User: Which surface of the target does this antibody Fv cover? The target is a bacterial protein containing a YjdM C-terminal domain.

Target: MAVVDVNGVELQSGDNIVVIKDLKLKGSKNSVKQGTKAKIRLTKNENEVECKLDKLGTVVLKTEFIRKA

Starting design: VH: EVQLVQSGAEVKKPGASVKVSCKASGYTFTDYNMHWVRQAPGQGLEWIGGIFLEIGVAVYRRKFQGRVTMTADTSTSTVYMELSSLRSEDTAVYYCARQDYSGGLDVWGQGTLVTVSS VL: DVQVTQSPSSLSASVGDRVTITCRSSQSLLDDDGNNYFSWYLHKPGKAPQLLIYEASKRASGVPDRFSGSGSGTDFTLTISSLQPEDFATYYCMQNYDSPLTFGQGTKVEIK

Co-folded model of the target and the binder:
Amino acid sequence: MAVVDVNGVELQSGDNIVVIKDLKLKGSKNSVKQGTKAKIRLTKNENEVECKLDKLGTVVLKTEFIRKA
Amino acid sequence: EVQLVQSGAEVKKPGASVKVSCKASGYTFTDYNMHWVRQAPGQGLEWIGGIFLEIGVAVYRRKFQGRVTMTADTSTSTVYMELSSLRSEDTAVYYCARQDYSGGLDVWGQGTLVTVSS
Amino acid sequence: DVQVTQSPSSLSASVGDRVTITCRSSQSLLDDDGNNYFSWYLHKPGKAPQLLIYEASKRASGVPDRFSGSGSGTDFTLTISSLQPEDFATYYCMQNYDSPLTFGQGTKVEIK
């Protein structure tokens, strides 16, 4: 089925997204800040996207935490 | 009792995929992070990646990007690691390990031997 | 990536000996709150690794008093005050300050 962002907007590989909330990575000093922008690639799972984030490398994010830019 | 129980040993040919499961019990599954660590014969411990379960974020070590996928099923309190395009160098014991708030890997699964041979 | 380097790679010791293993990080693992993102593990063949020390100096639950951790920032030490038969194993340090999590190469403690 379609992969959609937090607002129900359809996503495709190559789309740009914005992280909509601070995501703290407990157990380390790393975090993903609200406002972080990334280009995505779709996965097999409709509830998530893959992207490359500075410092962290390849990361999988839930679609509820992103909006299409 | 806090436990992590992994699926059984696997024998695979080069180019195949393997999916290892890690079932958690005795604690609130989504309160802790889960990591995967392996040890190849004669080698040290090597981190593969981890899932930050509270926020649903997965992070993979660069050398495994494109070949590894880590997922969780909260209804069964189970984490999975799938490694594709297997090579003989991927022969190792694979461990899941829980990371507590302090950052230590405080509970480990029993390990899963994956053997990749022609 | 943050590198952690152990010394020595192996050592021979007798029951009752005091054993010291060191680990050096390529960057400081100390945060603004005074916490070190650093831990020590024990690993025996055929068994899962076991957490010994977290936050550089705190003993994990059930770990005997003979194990102690010290150091801060970039230089860390694991001390076994009186080696017991069950302590012959390989020991690893690990940093969890930044991703990727990285382990030292290991220190094999063998019976003399």

Model: It covers a lysine-rich target loop, L23 to N30, and neighbouring strands that include T58 to K62. Numbering is sequential along each chain, with antibody residues marked heavy or light. Every structure and every effect on binding here is computed, not measured.

User: In the first trial, would you expect light N96D to destabilise the complex?

Model: Yes, the complex is predicted to be less stable. Light N96, in CDR-L3, hydrogen-bonds to the backbone of target G27. Aspartate cannot donate such a bond, which may matter, but the variant has no reliable pose to check. The starting design remains the current lead.

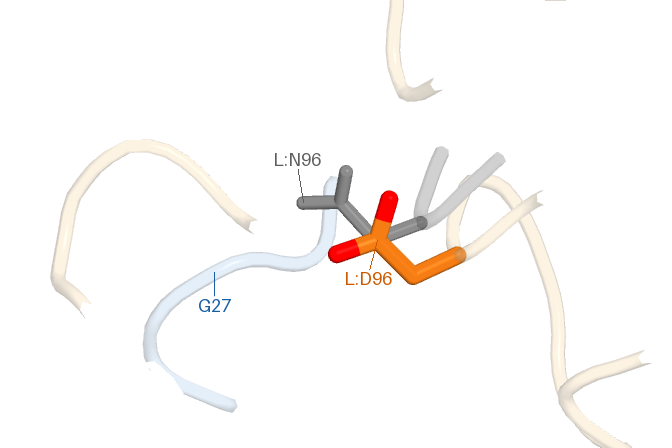
Light N96D beside target G27, with the old side chain gray, the new one orange and the target blue. The close-ups each come from a single predicted structure, whose polar contacts are dashed; the text goes by what most predictions agree on, which may be fewer bonds.

User: Does light Y37P give better affinity than the current lead has?

Model: No, predicted affinity is poorer. Light Y37, in CDR-L1, lies against target G27, S28 and K29. Proline removes that broad ring and constrains the backbone, either of which could hurt, though its own placement is uncertain.

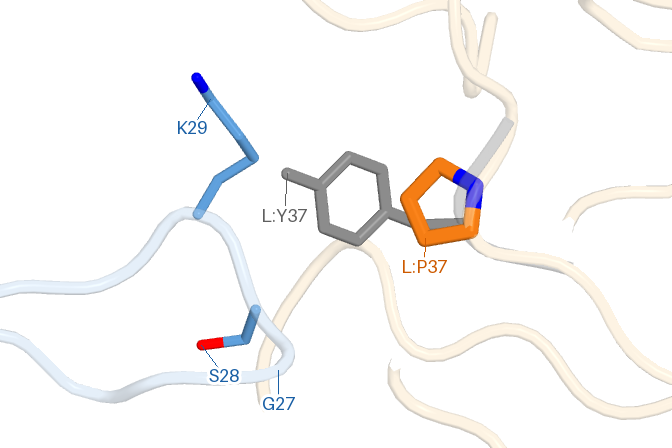
Light Y37P laid onto the earlier design's pose, with target G27, S28 and K29.

User: Judge heavy F52T with heavy A58F: does binding drop?

Model: Yes, predicted binding drops. In CDR-H2, heavy F52 rests on target L25, while heavy A58 touches target V60 and pairs with its backbone. The variant cannot be placed with confidence, and neither replacement can be blamed alone.

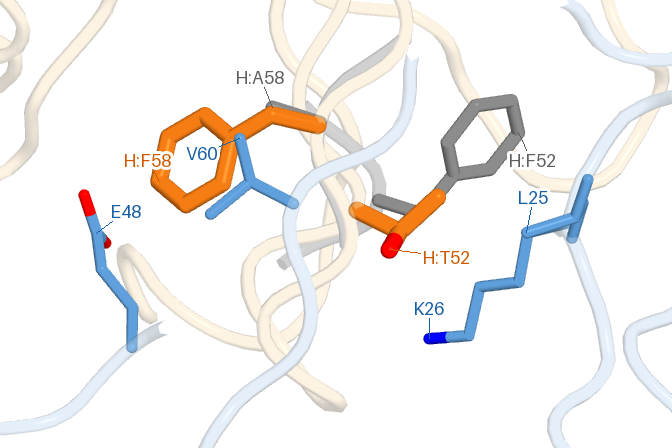
Heavy F52T and A58F with target L25, K26, E48 and V60.

User: Would you expect heavy Y101D to destabilise the complex?

Model: No, it is predicted to be far more stable, and this variant becomes the current lead. Both side chains at this CDR-H3 position only graze target K26 and G27, so direct contacts do not explain the gain. A negative charge may simply suit the lysine-rich loop.

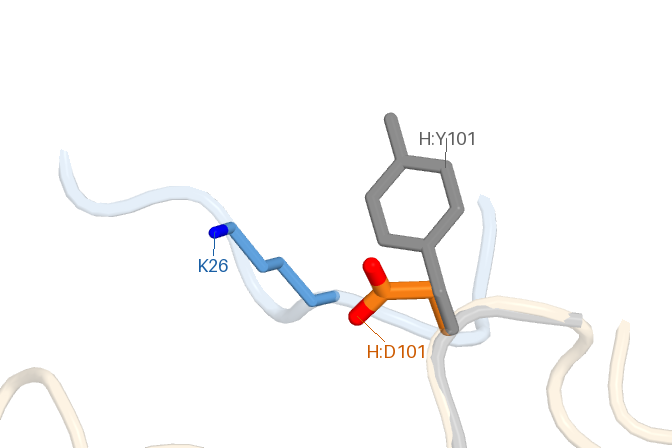
Heavy Y101D near target K26.

User: Does light Y37R improve on that lead's affinity?

Model: No, computed affinity is far poorer. The tyrosine's contacts with target G27 to K29 give way to an uncertain pose. Arginine plausibly fits badly because it replaces an aromatic face with positive charge near target lysines.

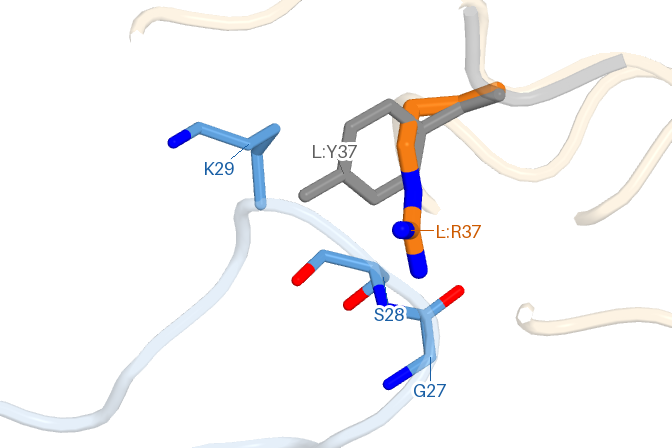
Light Y37R laid onto the earlier design's pose, with target G27, S28 and K29.

User: Judge the heavy A58K variant: does binding drop?

Model: No, predicted binding climbs sharply. The lysine keeps alanine's backbone hydrogen bond and packing with target V60, and adds a salt bridge to target E48. Its length and charge probably pay off by reaching that acidic strand residue. The current lead now carries heavy Y101D and A58K.

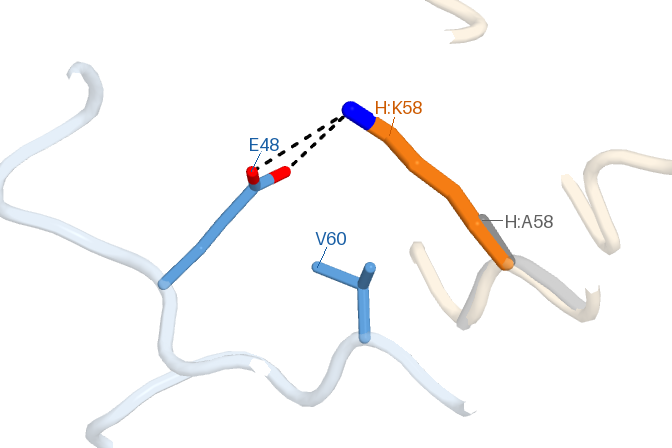
Heavy A58K with target E48 and V60.

User: Would heavy D31Y together with heavy I55L destabilise the complex?

Model: Yes, modelled stability falls. Heavy D31, in CDR-H1, hydrogen-bonds through its backbone to target K26, whereas tyrosine finds no lasting contact. At heavy 55, in CDR-H2, leucine touches target L23 as isoleucine does. Heavy Q99 gains a bond to the target G27 backbone. The lost bond may explain the decline, but this trial does not separate the replacements.

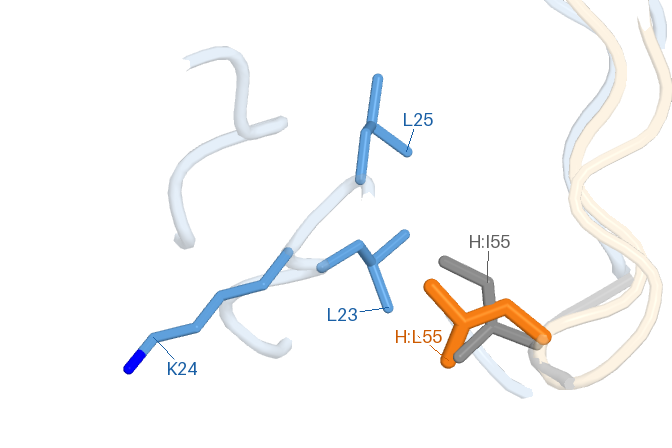
Heavy I55L with target L23, K24 and L25.

User: Does heavy F52K give better affinity than the current lead?

Model: No, predicted affinity is much poorer. Lysine still touches target L25, and also contacts target K24 and bonds to its backbone. However, the salt bridge from heavy E54 to target K26 disappears, as does the bond from light S99 to target N30. A hydrophobic ring seems to suit this spot better than a charged chain, even one that makes new contacts.

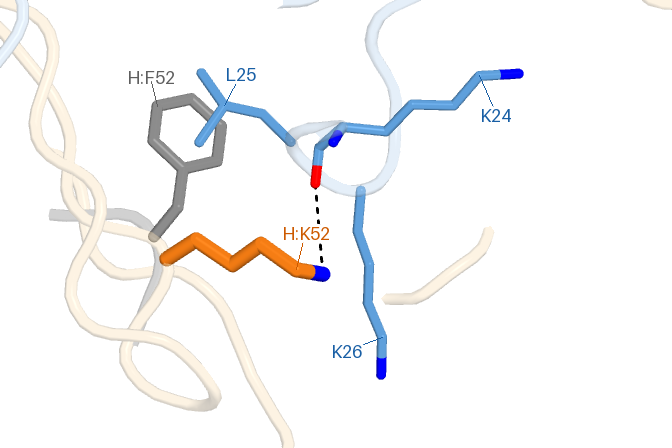
Heavy F52K with target K24, L25 and K26.

User: Judge heavy K58F with light N96V: does binding fall?

Model: Yes, it is predicted to fall steeply. Phenylalanine preserves the contacts with target V60 but cannot form the bridge to target E48. Valine gives up the hydrogen bond to target G27 and only skims the loop. Elsewhere, light S99 gains contact with target L56, and heavy V57 loses target L61. Each replacement removes a polar interaction, so both may contribute.

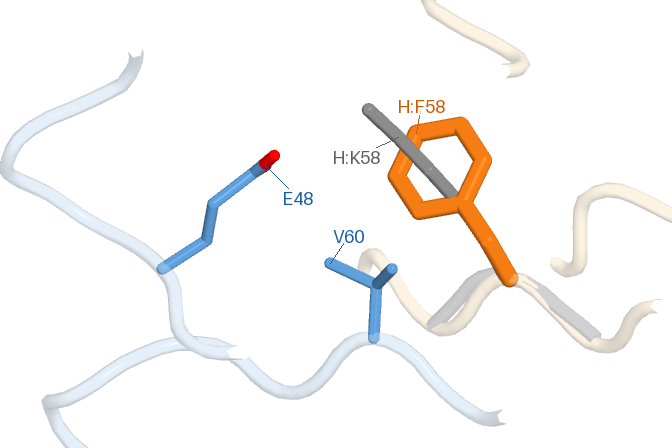
Heavy K58F with target E48 and V60.

User: Would you expect light Y37S to destabilise the complex?

Model: Yes, strong destabilisation is predicted. Where tyrosine covers target G27 to K29, serine makes no consistent contact, presumably because it is too short. New contacts from heavy Q65 to target T58 and heavy Q99 to target G27 do not compensate.

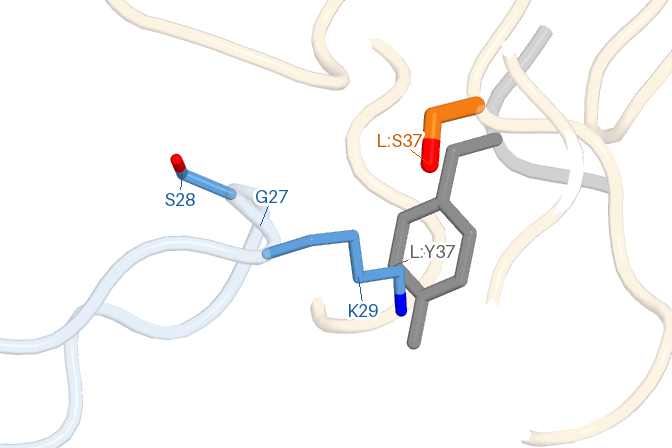
Light Y37S with target G27, S28 and K29.

User: Does heavy E54S with light Y97F improve affinity?

Model: No, expected affinity is poorer. Serine at heavy 54, in CDR-H2, loses the salt bridge to target K26. Phenylalanine at light 97, in CDR-L3, keeps both the backbone bond and the packing with target K29. Heavy Q65 shifts its packing from target K52 to T58. The missing bridge is the likelier cause, although it is not tested alone.

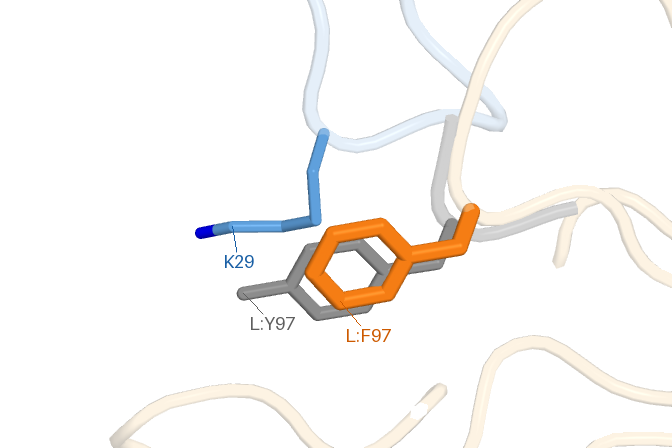
Light Y97F with target K29.

User: Judge heavy D31L with heavy G56T: does binding drop?

Model: Yes, computed binding drops. Leucine loses the backbone bond to target K26. In CDR-H2, threonine settles against target K62, which glycine only brushes, and heavy Q99 gains a bond to target G27. Both pairs that replace heavy D31 fare worse, hinting that aspartate is useful there without proving it.

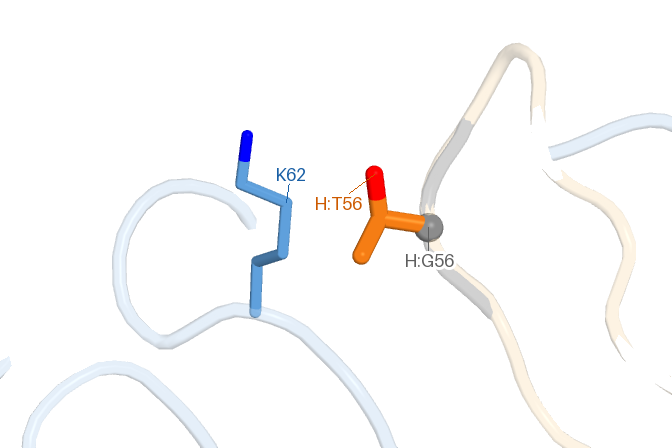
Heavy G56T with target K62.

User: Would heavy I55D with light Y97L destabilise the complex?

Model: Yes, the prediction is a less stable complex. Aspartate stays against target L23, adding a salt bridge to target K21 and a bond to the target K24 backbone. Leucine still touches target K29, but its backbone bond moves to target S28. Heavy V57 and Q65 gain packing, while light S99 loses its bond to target N30. The contacts give no clear explanation, though placing a charge against leucine may be costly.

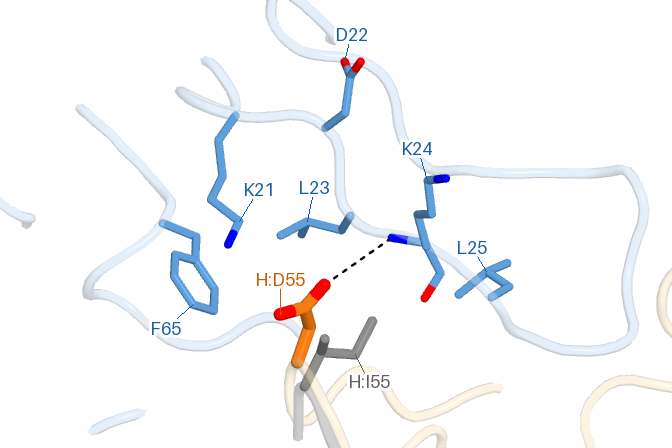
Heavy I55D with target K21, D22, L23, K24, L25 and F65.

User: Does heavy I55L with light Y37W give better affinity than the current lead?

Model: Yes, predicted affinity is better, and both replacements enter the current lead. Leucine reaches target F65 as well as L23, and tryptophan covers target G27 to K29 as tyrosine does, with a larger ring. Heavy F52, Q65 and Q99 gain contacts with target S28, T58 and G27, respectively. Heavy Q65 leaves target K52, and backbone bonds from light Y97 and S99 to target K29 and N30 are lost. Fuller packing may outweigh those losses. Heavy I55L also appears in an earlier losing pair, but neither trial isolates it, so the credit stays shared.

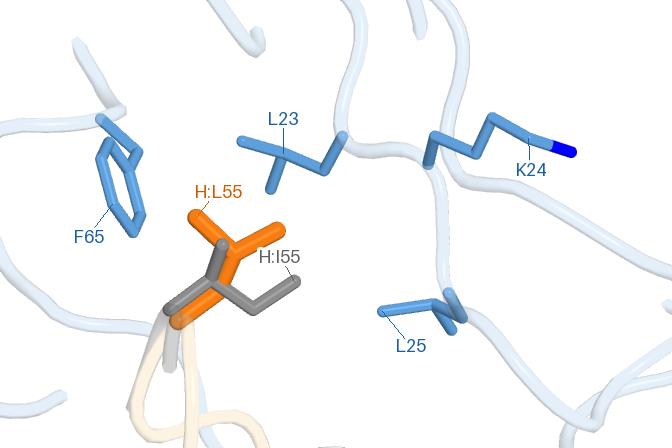
Heavy I55L with target L23, K24, L25 and F65.

User: Judge heavy K58A with light W37L: does binding drop?

Model: Yes, modelled binding drops a long way. Alanine retains the contacts with target V60 but loses the bridge to target E48, and leucine touches target S28 and K29 without covering G27. Heavy F52, L55 and Q99 also lose packing. Salt bridges appear from heavy D101 to target K26 and light D32 to target K29, and light Y97 regains its backbone bond, yet these do not make up the difference. The result fits the earlier benefit of heavy K58, though losing the ring may also matter.

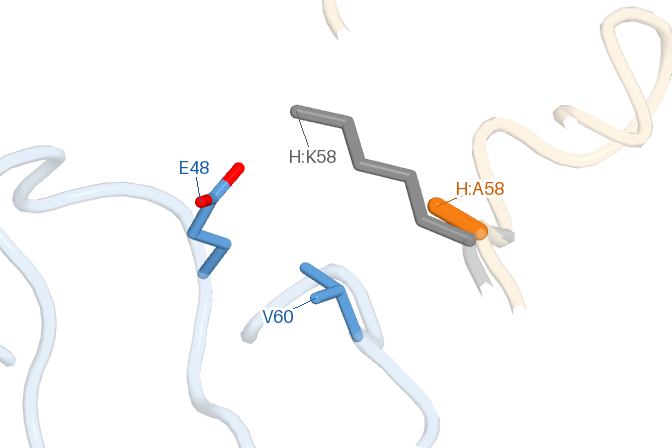
Heavy K58A with target E48 and V60.

User: Would you expect heavy G103L to destabilise the complex?

Model: Yes, a large loss of stability is predicted. This CDR-H3 glycine hardly meets target G27, and leucine holds no contact with the target. Heavy E54 loses its bridge to target K26, while heavy D31 gains a backbone bond to that lysine. The effect is probably indirect, with CDR-H3 needing glycine's small size or flexibility.

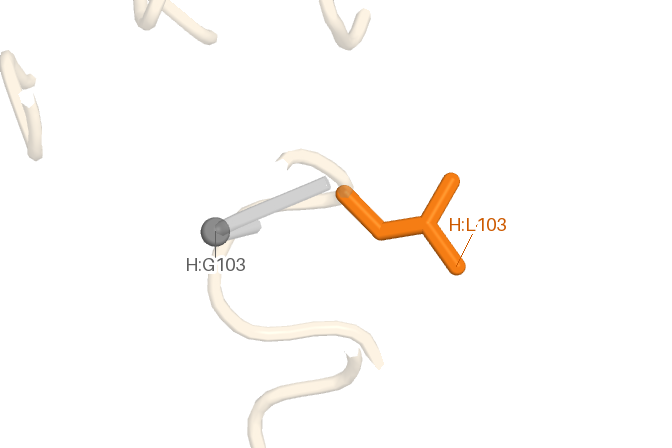
Heavy G103L, with the old binder laid onto the new pose and no target residue close enough to draw.

User: Does light N96D give better affinity when made in the current lead?

Model: No, predicted affinity is far poorer. Here asparagine and aspartate both make only glancing contact with target G27, so the contacts leave the loss unexplained. A negative charge may be poorly accommodated near the loop's backbone, which would fit both trials of this replacement.

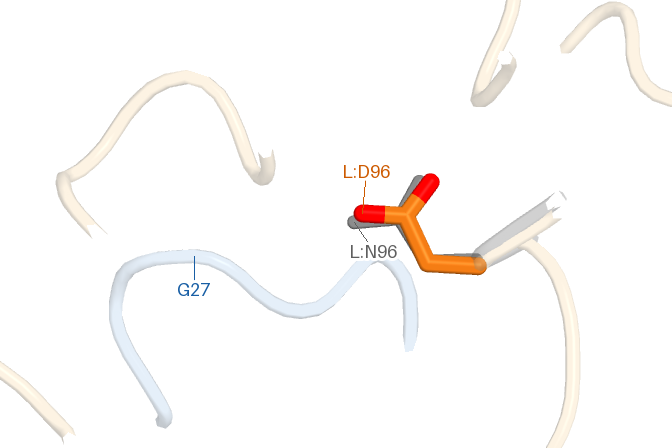
Light N96D near target G27.

User: Which design ranks highest overall?

Model: The one carrying heavy I55L, A58K and Y101D with light Y37W, which is predicted to bind far better than the start.

Final design: VH: EVQLVQSGAEVKKPGASVKVSCKASGYTFTDYNMHWVRQAPGQGLEWIGGIFLELGVKVYRRKFQGRVTMTADTSTSTVYMELSSLRSEDTAVYYCARQDDSGGLDVWGQGTLVTVSS VL: DVQVTQSPSSLSASVGDRVTITCRSSQSLLDDDGNNWFSWYLHKPGKAPQLLIYEASKRASGVPDRFSGSGSGTDFTLTISSLQPEDFATYYCMQNYDSPLTFGQGTKVEIK

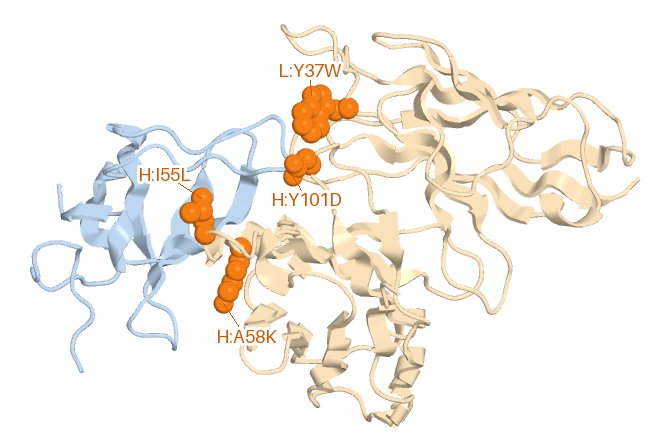
The whole final complex, with the target pale blue, the binder pale orange and side chains that differ from the start as orange spheres.

User: What does this target want from a binder?

Model: Along the target loop, the predictions favor a broad aromatic ring at light 37 over target G27 to K29, and phenylalanine at heavy 52 against target L25. Heavy N33 and Q99 hydrogen-bond to the loop's backbone, and light Y97 and D98 meet target K29 and N30. Aspartate is strongly favored over tyrosine at heavy 101. Paired replacements also suggest keeping heavy E54 and D31 near target K26, and a hydrophobic residue at heavy 55 beside target L23 and F65.

On the strands, the predictions favor lysine at heavy 58, which bridges to target E48 while its backbone pairs with target V60.

They disfavor proline, serine or arginine at light 37, lysine at heavy 52, bulk at heavy 103 and aspartate in place of light N96. Charge apparently has to match its immediate surroundings, since even this lysine-rich loop does not welcome an acid at every position.